The chemical problem at this site is how to cover a long, largely greasy surface that is only partly helical. The target, a HypC/HybG/HupF family hydrogenase formation chaperone from Pseudomonadota, presents nonpolar helix faces flanked by its N-terminal loop and a proline-containing stretch, with charged groups scattered among them.

Target sequence: MCLGIPMQVLEVHETTALCEGRNGRQLINTMLVGKVQAGQWLLTFLDAGREIIDAEQAALVNDALDGLQAVADGGEMDMDRFFGDLVNREPQLPEFLRKENA

Starting minibinder, 93 residues: PSEEELIQMLMDILSELEEIAKRNGATEITRITQHFMSEFRKNPEIFPIIAVALAVGRLLQVEVKDPQDRKDINLYIEMTQWVKHEAKKLANQ

Here is the predicted structure of the unmutated complex.
């Protein structure tokens, strides 16, 4: 199992779909996922669609990939930009780890 | 907790996420995690480690289907967010 890249379906063909993602446009083999529709997001590996995902999942994966790239580049870290979906509540240490660490 | 203790918690989280990736056959996520863990052992910086742990956790959320492993991934993401909150408190002292 390899790293999946989110790509959005632009045009549906017979066994492929033209998709667009972070690295540009690409024809994606859709035989593993079955029928797709324009606007859907696919989790892709190389030239193959592995799974249909929703837009929220696609955004989270793309944000994660951006964060890894920023760390690799040594760039400025803006944690709220990349991982803001949990910012609106105070996180808590899970109970079993609290007792183990006490 | 001290910054050193928070860093150790993060490295432990990365080690657990690496193991989840390995047992689920997520080969590229495993390689990415190993690479960053190696870099962080040489030069530990708390906020870059937090960023990688969150990113790896999110990638695993999408890739891993086993229900128990998914629960563990969510747990480690929440732990990492707790560490982020504590690290920000230390930075404001």
């Amino acid at each position: 199992m390899c790293l999946g890249i989110p790509m959005q379906v632009l045009e549906v063909h017979e066994t492929t779909a033209l998709c667009e993602g972070r690295n540009g446009r690409q024809l994606i083999n859709t035989m593993l996922v079955g029928k797709v529709q324009a606007g859907q997001w696919l989790l892709t590996f190389l030239d193959a669609g592995r799974e249909i995902i929703d837009a929220e999942q696609a955004a989270l994966v793309n944000d994660a990939l951006d964060g890894l790239q920023a760390v690799a580049d040594g760039g400025e870290m803006d944690m709220d930009r990349f991982f803001g979906d949990l910012v609106n509540r105070e996180p808590q240490l899970p109970e079993f780890l609290r007792k183990e660490n006490a | 907790p001290s910054e050193e203790e928070l860093i150790q918690m993060l490295m432990d989280i990365l080690s657990e996420l690496e193991e989840i990736a390995k047992r689920n056959g997520a080969t590229e996520i495993t390689r990415i995690t190993q690479h960053f863990m190696s870099e962080f052992r040489k030069n530990p910086e708390i906020f870059p480690i937090i960023a990688v742990a969150l990113a790896v956790g999110r990638l695993l959320q999408v890739e891993v289907k086993d229900p128990q492993d998914r629960k563990d991934i969510n747990l480690y993401i929440e732990m990492t967010q707790w560490v982020k909150h504590e690290a920000k408190k230390l930075a404001n002292q």

Every structure and outcome here is computed, and none rests on a binding measurement.

In the starting model, binder helices 2 and 3 meet target Leu68 and Val71, while helix 4 follows the stretch from target Glu90 to Leu97. Each mutant is compared with the parent, meaning the best design up to that point. Residues belong to the binder unless I label them as the target's.

## Mutant 1: Leu54 to Phe

Where Leu54 is changed to Phe, predicted affinity is preserved. This helix 3 leucine rests against target Phe83, and the ring also reaches target Met79 and Leu86. Nearby, Gln81 and Lys84 gain hydrogen bonds to the target backbone, but Lys88 loses its salt bridge with target Asp80. The gains and losses may cancel, and the starting design remains the parent.

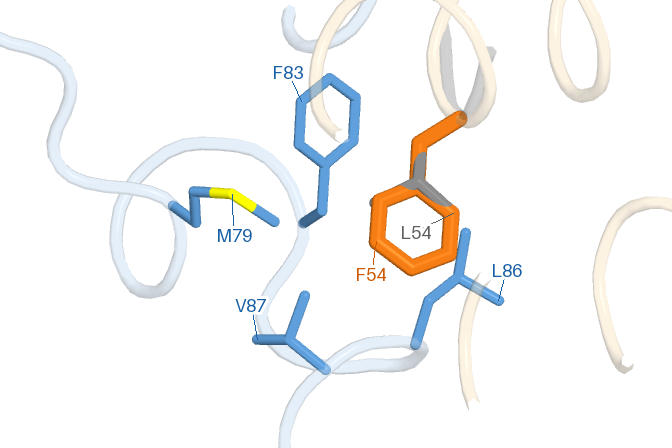
Leu54 to Phe, with the old side chain in gray, the new one in orange, and target Met79, Phe83, Leu86 and Val87 in blue. Only one of the repeated predictions is pictured each time, with dashes for its possible hydrogen bonds; the text goes by what most predictions agree on, which may be fewer bonds.

## Mutant 2: Val52 to Phe and Leu59 to Trp

I would flag Val52 to Phe with Leu59 to Trp as far looser than the parent in the prediction. Both sit on helix 3, Val52 against target Leu68 and Val71, and Leu59 against target Leu3, Ala64 and Leu65. The mutant has no reliable bound model. Crowding of a closely fitted surface is plausible, but neither swap can be blamed individually, and both are dropped.

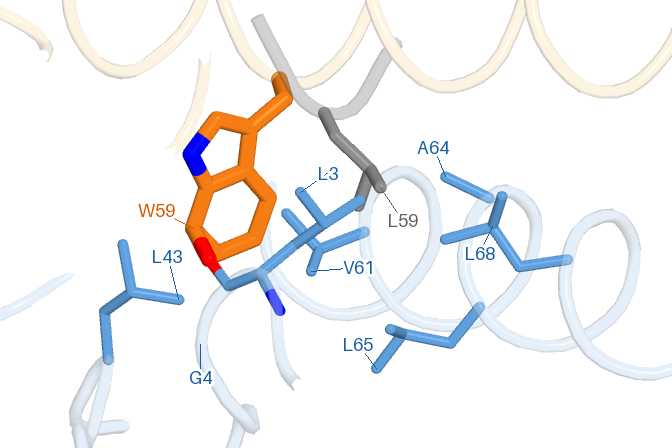
Leu59 to Trp, shown with target Leu3, Val61, Ala64, Leu65 and Leu68.

## Mutant 3: Arg58 to Glu

Arg58 to Glu is predicted to make little difference to binding. In this parent, the helix 3 arginine only grazes target Ala64 and Leu86, so it may have little to lose. Glutamate lies against target Leu60 instead, and the binder shifts, giving up packing at Ile50, Val62 and Leu75. Arg58 stays.

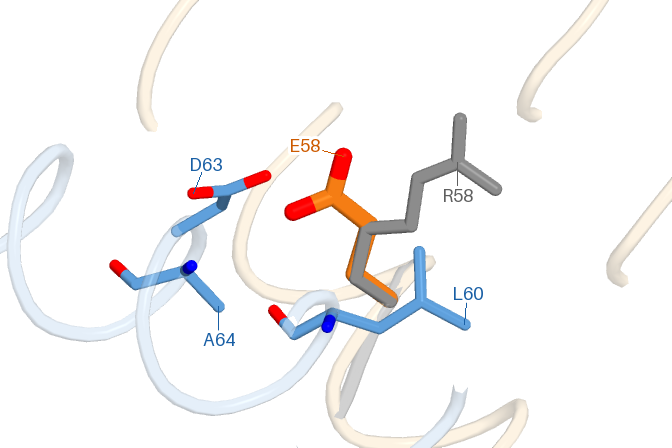
Arg58 to Glu near target Leu60, Asp63 and Ala64, with the old binder superimposed on the new pose.

## Mutant 4: Ala26 to Leu and Gln81 to Ala

For Ala26 to Leu with Gln81 to Ala, the computed verdict is no real change from the parent. Loop position 26 only brushes target Met1 with either side chain. On helix 4, alanine gives up most of glutamine's contact with target Pro91. New packing elsewhere, including Phe47 against target Met79, may compensate, or glutamine may contribute little. Neither swap is kept.

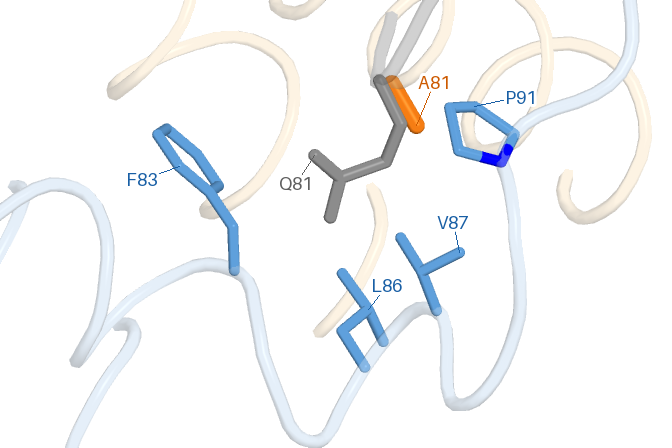
Gln81 to Ala beside target Phe83, Leu86, Val87 and Pro91.

## Mutant 5: Asn24 to Leu

Swap Asn24 to Leu and the design is expected to bind much like the parent. This helix 1 position hardly reaches target Met1 before or after. A hydrophobic group generally needs something to bury itself against, and this one seems to find little. Asn24 stays.

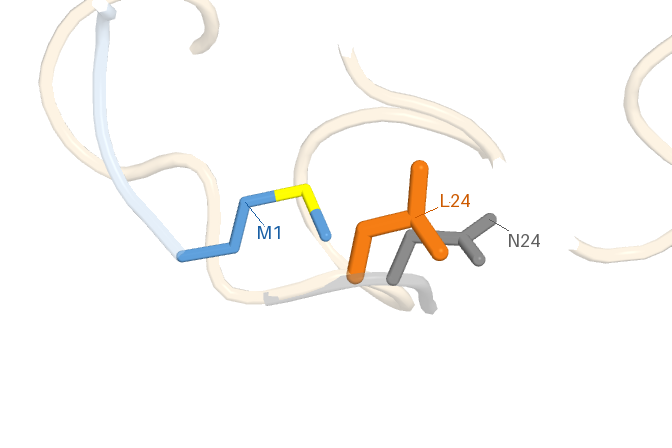
Asn24 to Leu, shown with target Met1.

## Mutant 6: Gln81 to Ile and Lys84 to Tyr

With Gln81 to Ile and Lys84 to Tyr, predicted affinity climbs sharply. Both helix 4 positions keep a partner and add another: Ile81 touches target Leu86 as well as Pro91, and Tyr84 touches target Val87 as well as Met79. Leu54 and Ile77 also close onto target Leu86, although the salt bridge from Lys88 to target Asp80 goes.

My reading is that a branched hydrocarbon and an aromatic ring cover this nonpolar patch better than two flexible, polar-tipped chains. The swaps arrive together, so the credit belongs to the pair. This mutant becomes the parent.

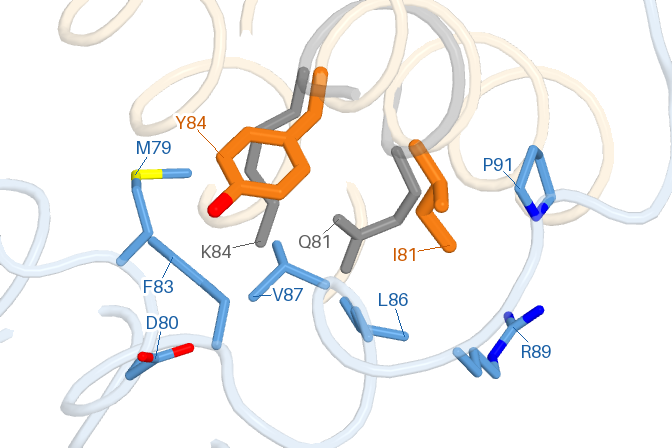
Gln81 to Ile and Lys84 to Tyr among target Met79, Phe83, Leu86, Val87 and Pro91.

## Mutant 7: Val62 to Ala

Val62 to Ala gets flagged as tighter than the parent in the prediction. The helix 3 valine presses on Leu43 in a target strand, whereas alanine only skims target Leu43, Glu51 and Val61. Leu59 also loses target Leu3, and Glu63 loses its salt bridge with target Arg50.

These contacts do not explain the gain. Alanine suits a helix better than beta-branched valine does, which is one possible reason. Ala62 is carried forward with Ile81 and Tyr84.

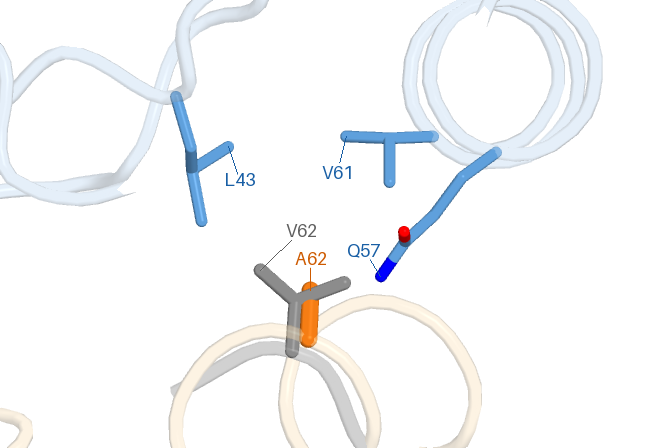
Val62 to Ala beside target Leu43, Gln57 and Val61.

## Mutant 8: Phe36 to Met and Leu59 to Pro

Phe36 to Met with Leu59 to Pro is predicted to impair binding severely. In the parent, Phe36 on helix 2 covers target Leu68, Val71 and Ala72, while Leu59 meets target Ala64 and Leu65. The mutant cannot be placed on the target with confidence. I suspect proline, which lacks the backbone NH needed within a helix, but the pair does not isolate it. Both swaps are dropped.

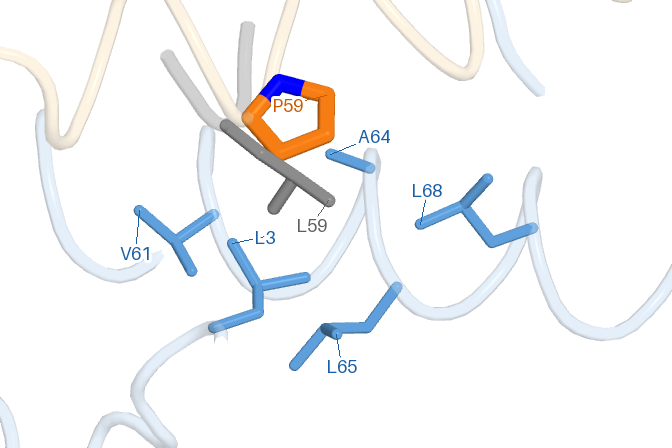
Leu59 to Pro, shown with target Leu3, Val61, Ala64, Leu65 and Leu68.

## Mutant 9: Arg58 to Trp

Arg58 to Trp comes out as a predicted step back from the parent. In this background, arginine lies along target Leu60, Ala64 and Leu86 and forms a salt bridge with target Asp85. Tryptophan keeps those nonpolar partners and adds target Phe83, but the charge pair disappears and Ala55 loses its own contact with that ring. The extra bulk apparently fails to repay these losses, so Arg58 stays.

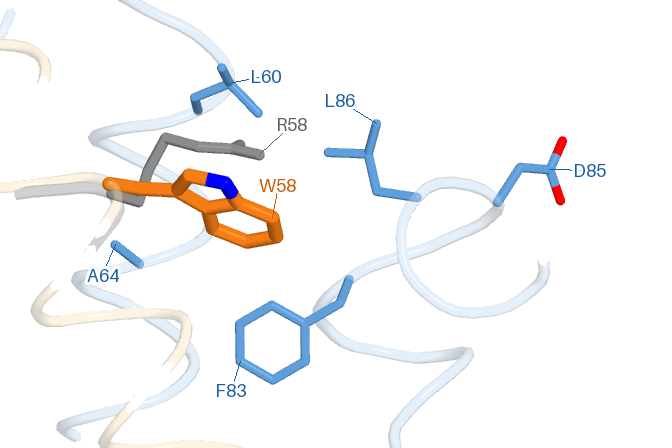
Arg58 to Trp among target Leu60, Ala64, Phe83, Asp85 and Leu86.

## Mutant 10: Glu28 to His and Leu75 to Ala

Swap Glu28 to His and Leu75 to Ala, and the modelled binder ends up weaker. On helix 2, histidine retains glutamate's contacts with target Cys2 and Leu3 and adds hydrogen bonds to the backbone of target Met1 and Cys2. On helix 4, position 75 keeps target Pro94 but exchanges target Leu97 for Phe96. Ile29 and Leu54 also lose packing. Reduced nonpolar burial may outweigh the new hydrogen bonds, though either swap could be responsible. Neither is kept.

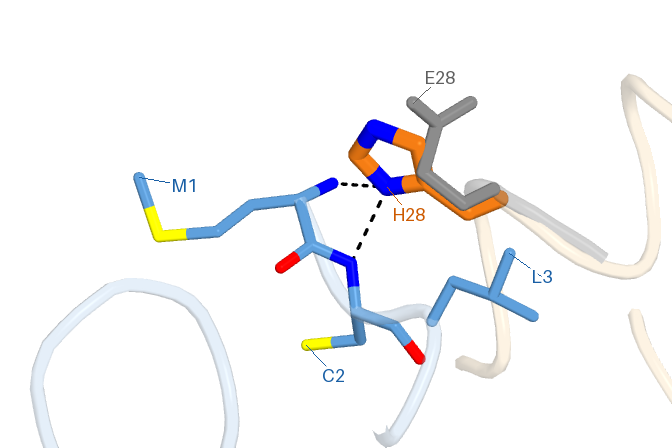
Glu28 to His beside target Met1, Cys2 and Leu3.

## Mutant 11: Ile32 to Val

Where Ile32 is trimmed to Val, computed affinity holds about level. Isoleucine on helix 2 spans target Leu3 and Leu68, while valine, one carbon smaller, reaches only the former. Phe36, Val52 and Ala55 still cover target Leu68, which may explain the tolerance. The parent keeps Ile32.

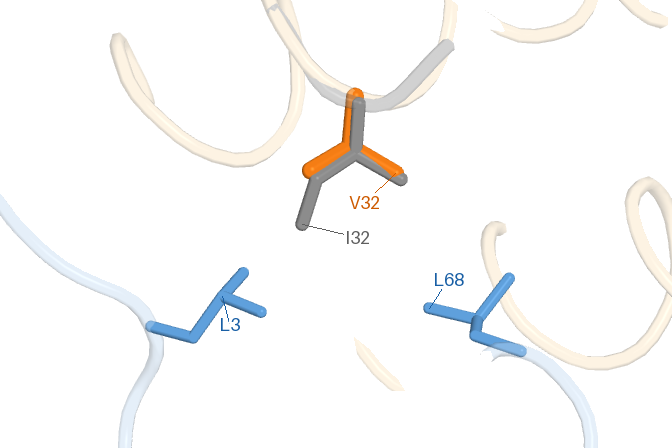
Ile32 to Val, shown with target Leu3 and Leu68.

## Mutant 12: Trp82 to Phe

I would mark Trp82 to Phe as probably indistinguishable from the parent in predicted binding. Either ring on helix 4 lies against target Pro91 and Leu93, suggesting that a single ring supplies enough surface here. With no clear gain, Trp82 stays.

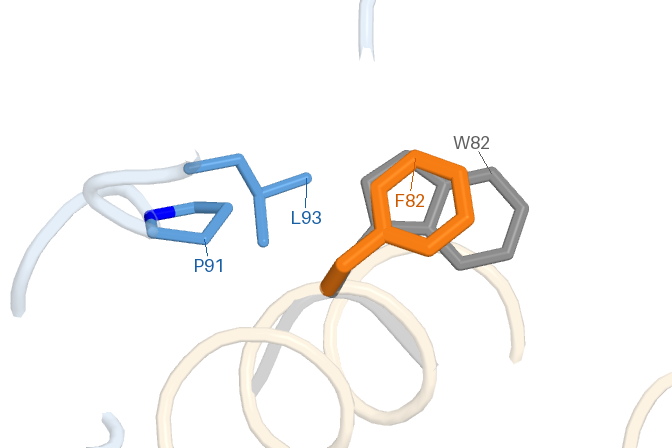
Trp82 to Phe beside target Pro91 and Leu93.

## Mutant 13: Arg58 to Lys and Ile81 to Ala

Arg58 to Lys with Ile81 to Ala is expected to weaken binding greatly. Lysine preserves the salt bridge with target Asp85 and trades target Leu60 for Phe83. Ala81 still meets target Pro91, but both it and Leu54 lose target Leu86. His85 gains a hydrogen bond to the backbone of target Val87. Poorer coverage of target Leu86 is a reasonable explanation, although a cost from lysine cannot be excluded. Both swaps are dropped.

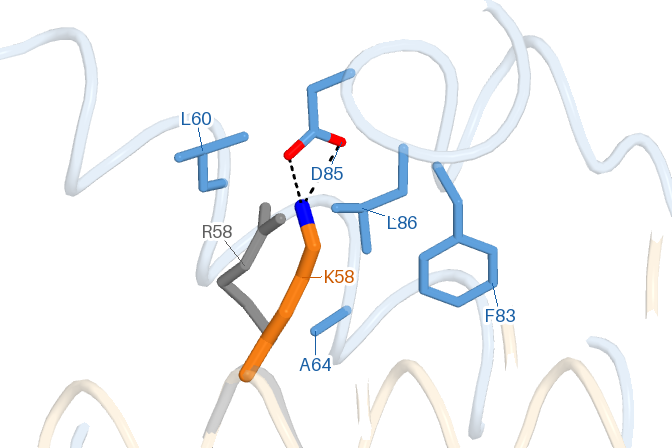
Arg58 to Lys among target Leu60, Ala64, Phe83, Asp85 and Leu86.

## Mutant 14: Ala26 to Leu and Phe36 to Tyr

For Ala26 to Leu with Phe36 to Tyr, the prediction is a regression from the parent. Ala26 has no stable partner, and leucine merely grazes target Met1. Tyrosine hydrogen bonds to the backbone of target Leu68, but its packing narrows from target Leu68, Val71 and Ala72 to just the valine, which Phe40 no longer touches. These contacts do not settle which swap carries the cost, and neither is kept.

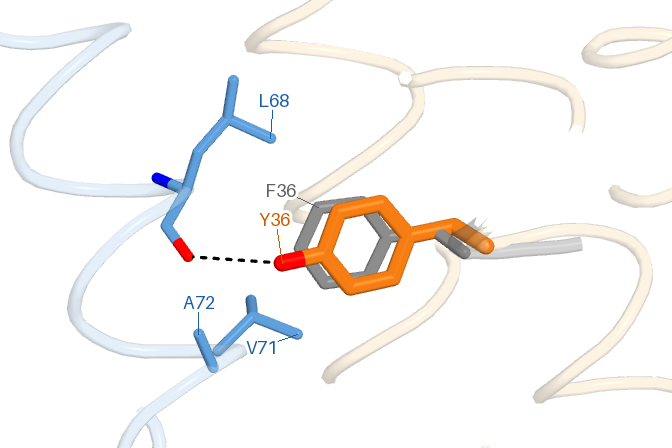
Phe36 to Tyr beside target Leu68, Val71 and Ala72.

## Mutant 15: Ile81 to Trp

Swap Ile81 to Trp and you get a far weaker binder in the prediction. Isoleucine bridges target Leu86 and Pro91. Tryptophan loses the proline, lying against target Leu86 and Val87 and hydrogen bonding to that leucine's backbone. Over on helix 2, Ile32 and Phe36 lose target Leu68, and Phe40 loses target Val71. The large ring may therefore disturb how the whole binder sits. Ile81 stays.

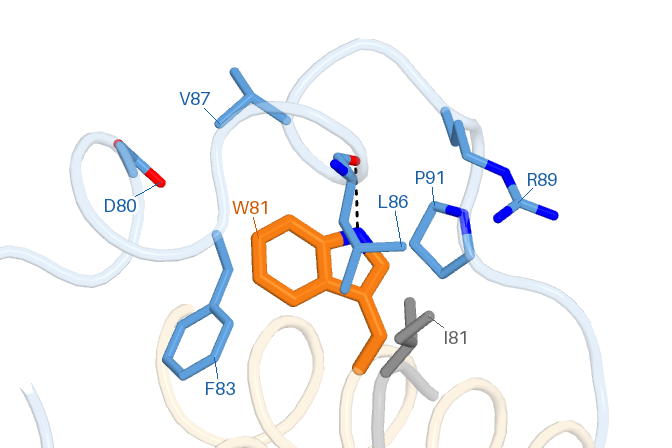
Ile81 to Trp among target Phe83, Leu86, Val87, Arg89 and Pro91.

## Mutant 16: Phe36 to Tyr

Where Phe36 to Tyr is made alone, predicted affinity is about the same as the parent's. The ring again keeps target Val71 while giving up packing against target Leu68 and Ala72. Tyrosine alone thus seems tolerated, which points to Leu26 or the combination in mutant 14, even though Leu26 shows no net cost in the different setting of mutant 4. The parent is unchanged.

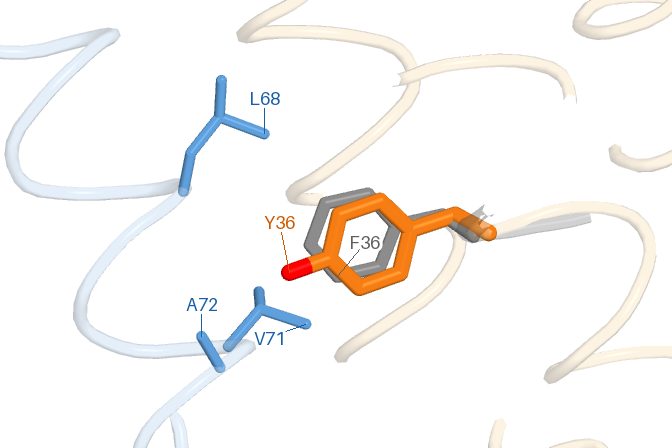
Phe36 to Tyr, shown with target Leu68, Val71 and Ala72.

## Mutant 17: Phe36 to Leu

Phe36 to Leu also registers as roughly level with the parent in computed binding. Leucine loses target Ala72 and only brushes target Leu68 and Val71, while Ile29, Ile32 and Phe40 each shed a contact. The thinner packing does not explain an unchanged result, but this part of helix 2 appears forgiving. Phe36 stays.

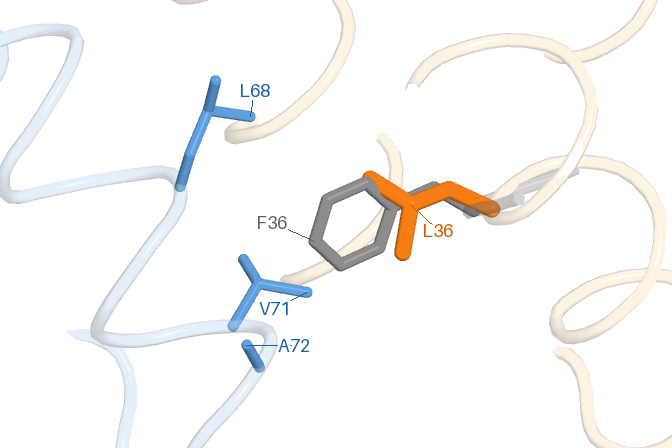
Phe36 to Leu beside target Leu68, Val71 and Ala72.

## What the predictions favor

The best design overall is mutant 7, which carries Val62 to Ala, Gln81 to Ile and Lys84 to Tyr. It is predicted to bind far better than the start, and its interface is modelled with confidence.

Final sequence: PSEEELIQMLMDILSELEEIAKRNGATEITRITQHFMSEFRKNPEIFPIIAVALAVGRLLQAEVKDPQDRKDINLYIEMTIWVYHEAKKLANQ

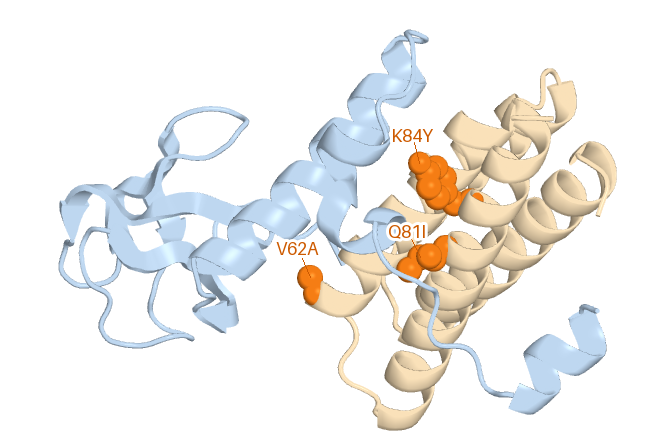
The final complex, with the target in pale blue, the binder in pale orange and the side chains that differ from the start as orange spheres.

The predictions favor well-fitted nonpolar cover over target Met79, Leu86, Val87 and Pro91, supplied here by Ile81 and Tyr84 together. Position 81 seems to want a medium-sized hydrophobe: tryptophan fares far worse than isoleucine, as does alanine when paired with Lys58. Leu75 and either Trp or Phe at 82 extend the cover along the target's proline-containing stretch.

On helix 3, the favored arrangement has aliphatic Val52, Ala55 and Leu59 against the target helix, a small alanine at 62, and arginine at 58, where it can both pack and pair with target Asp85. Avoid aromatics at 52 and 59 together, and be wary of proline within this helix.

Helix 2 allows more freedom around target Leu3, Leu68 and Val71, with Ile or Val at 32 and Phe, Tyr or Leu at 36 ranking alike as single swaps. Leucine at the peripheral positions 24 and 26 shows no predicted benefit, and extra hydrogen bonds to the target backbone do not appear worth sacrificing nonpolar fit.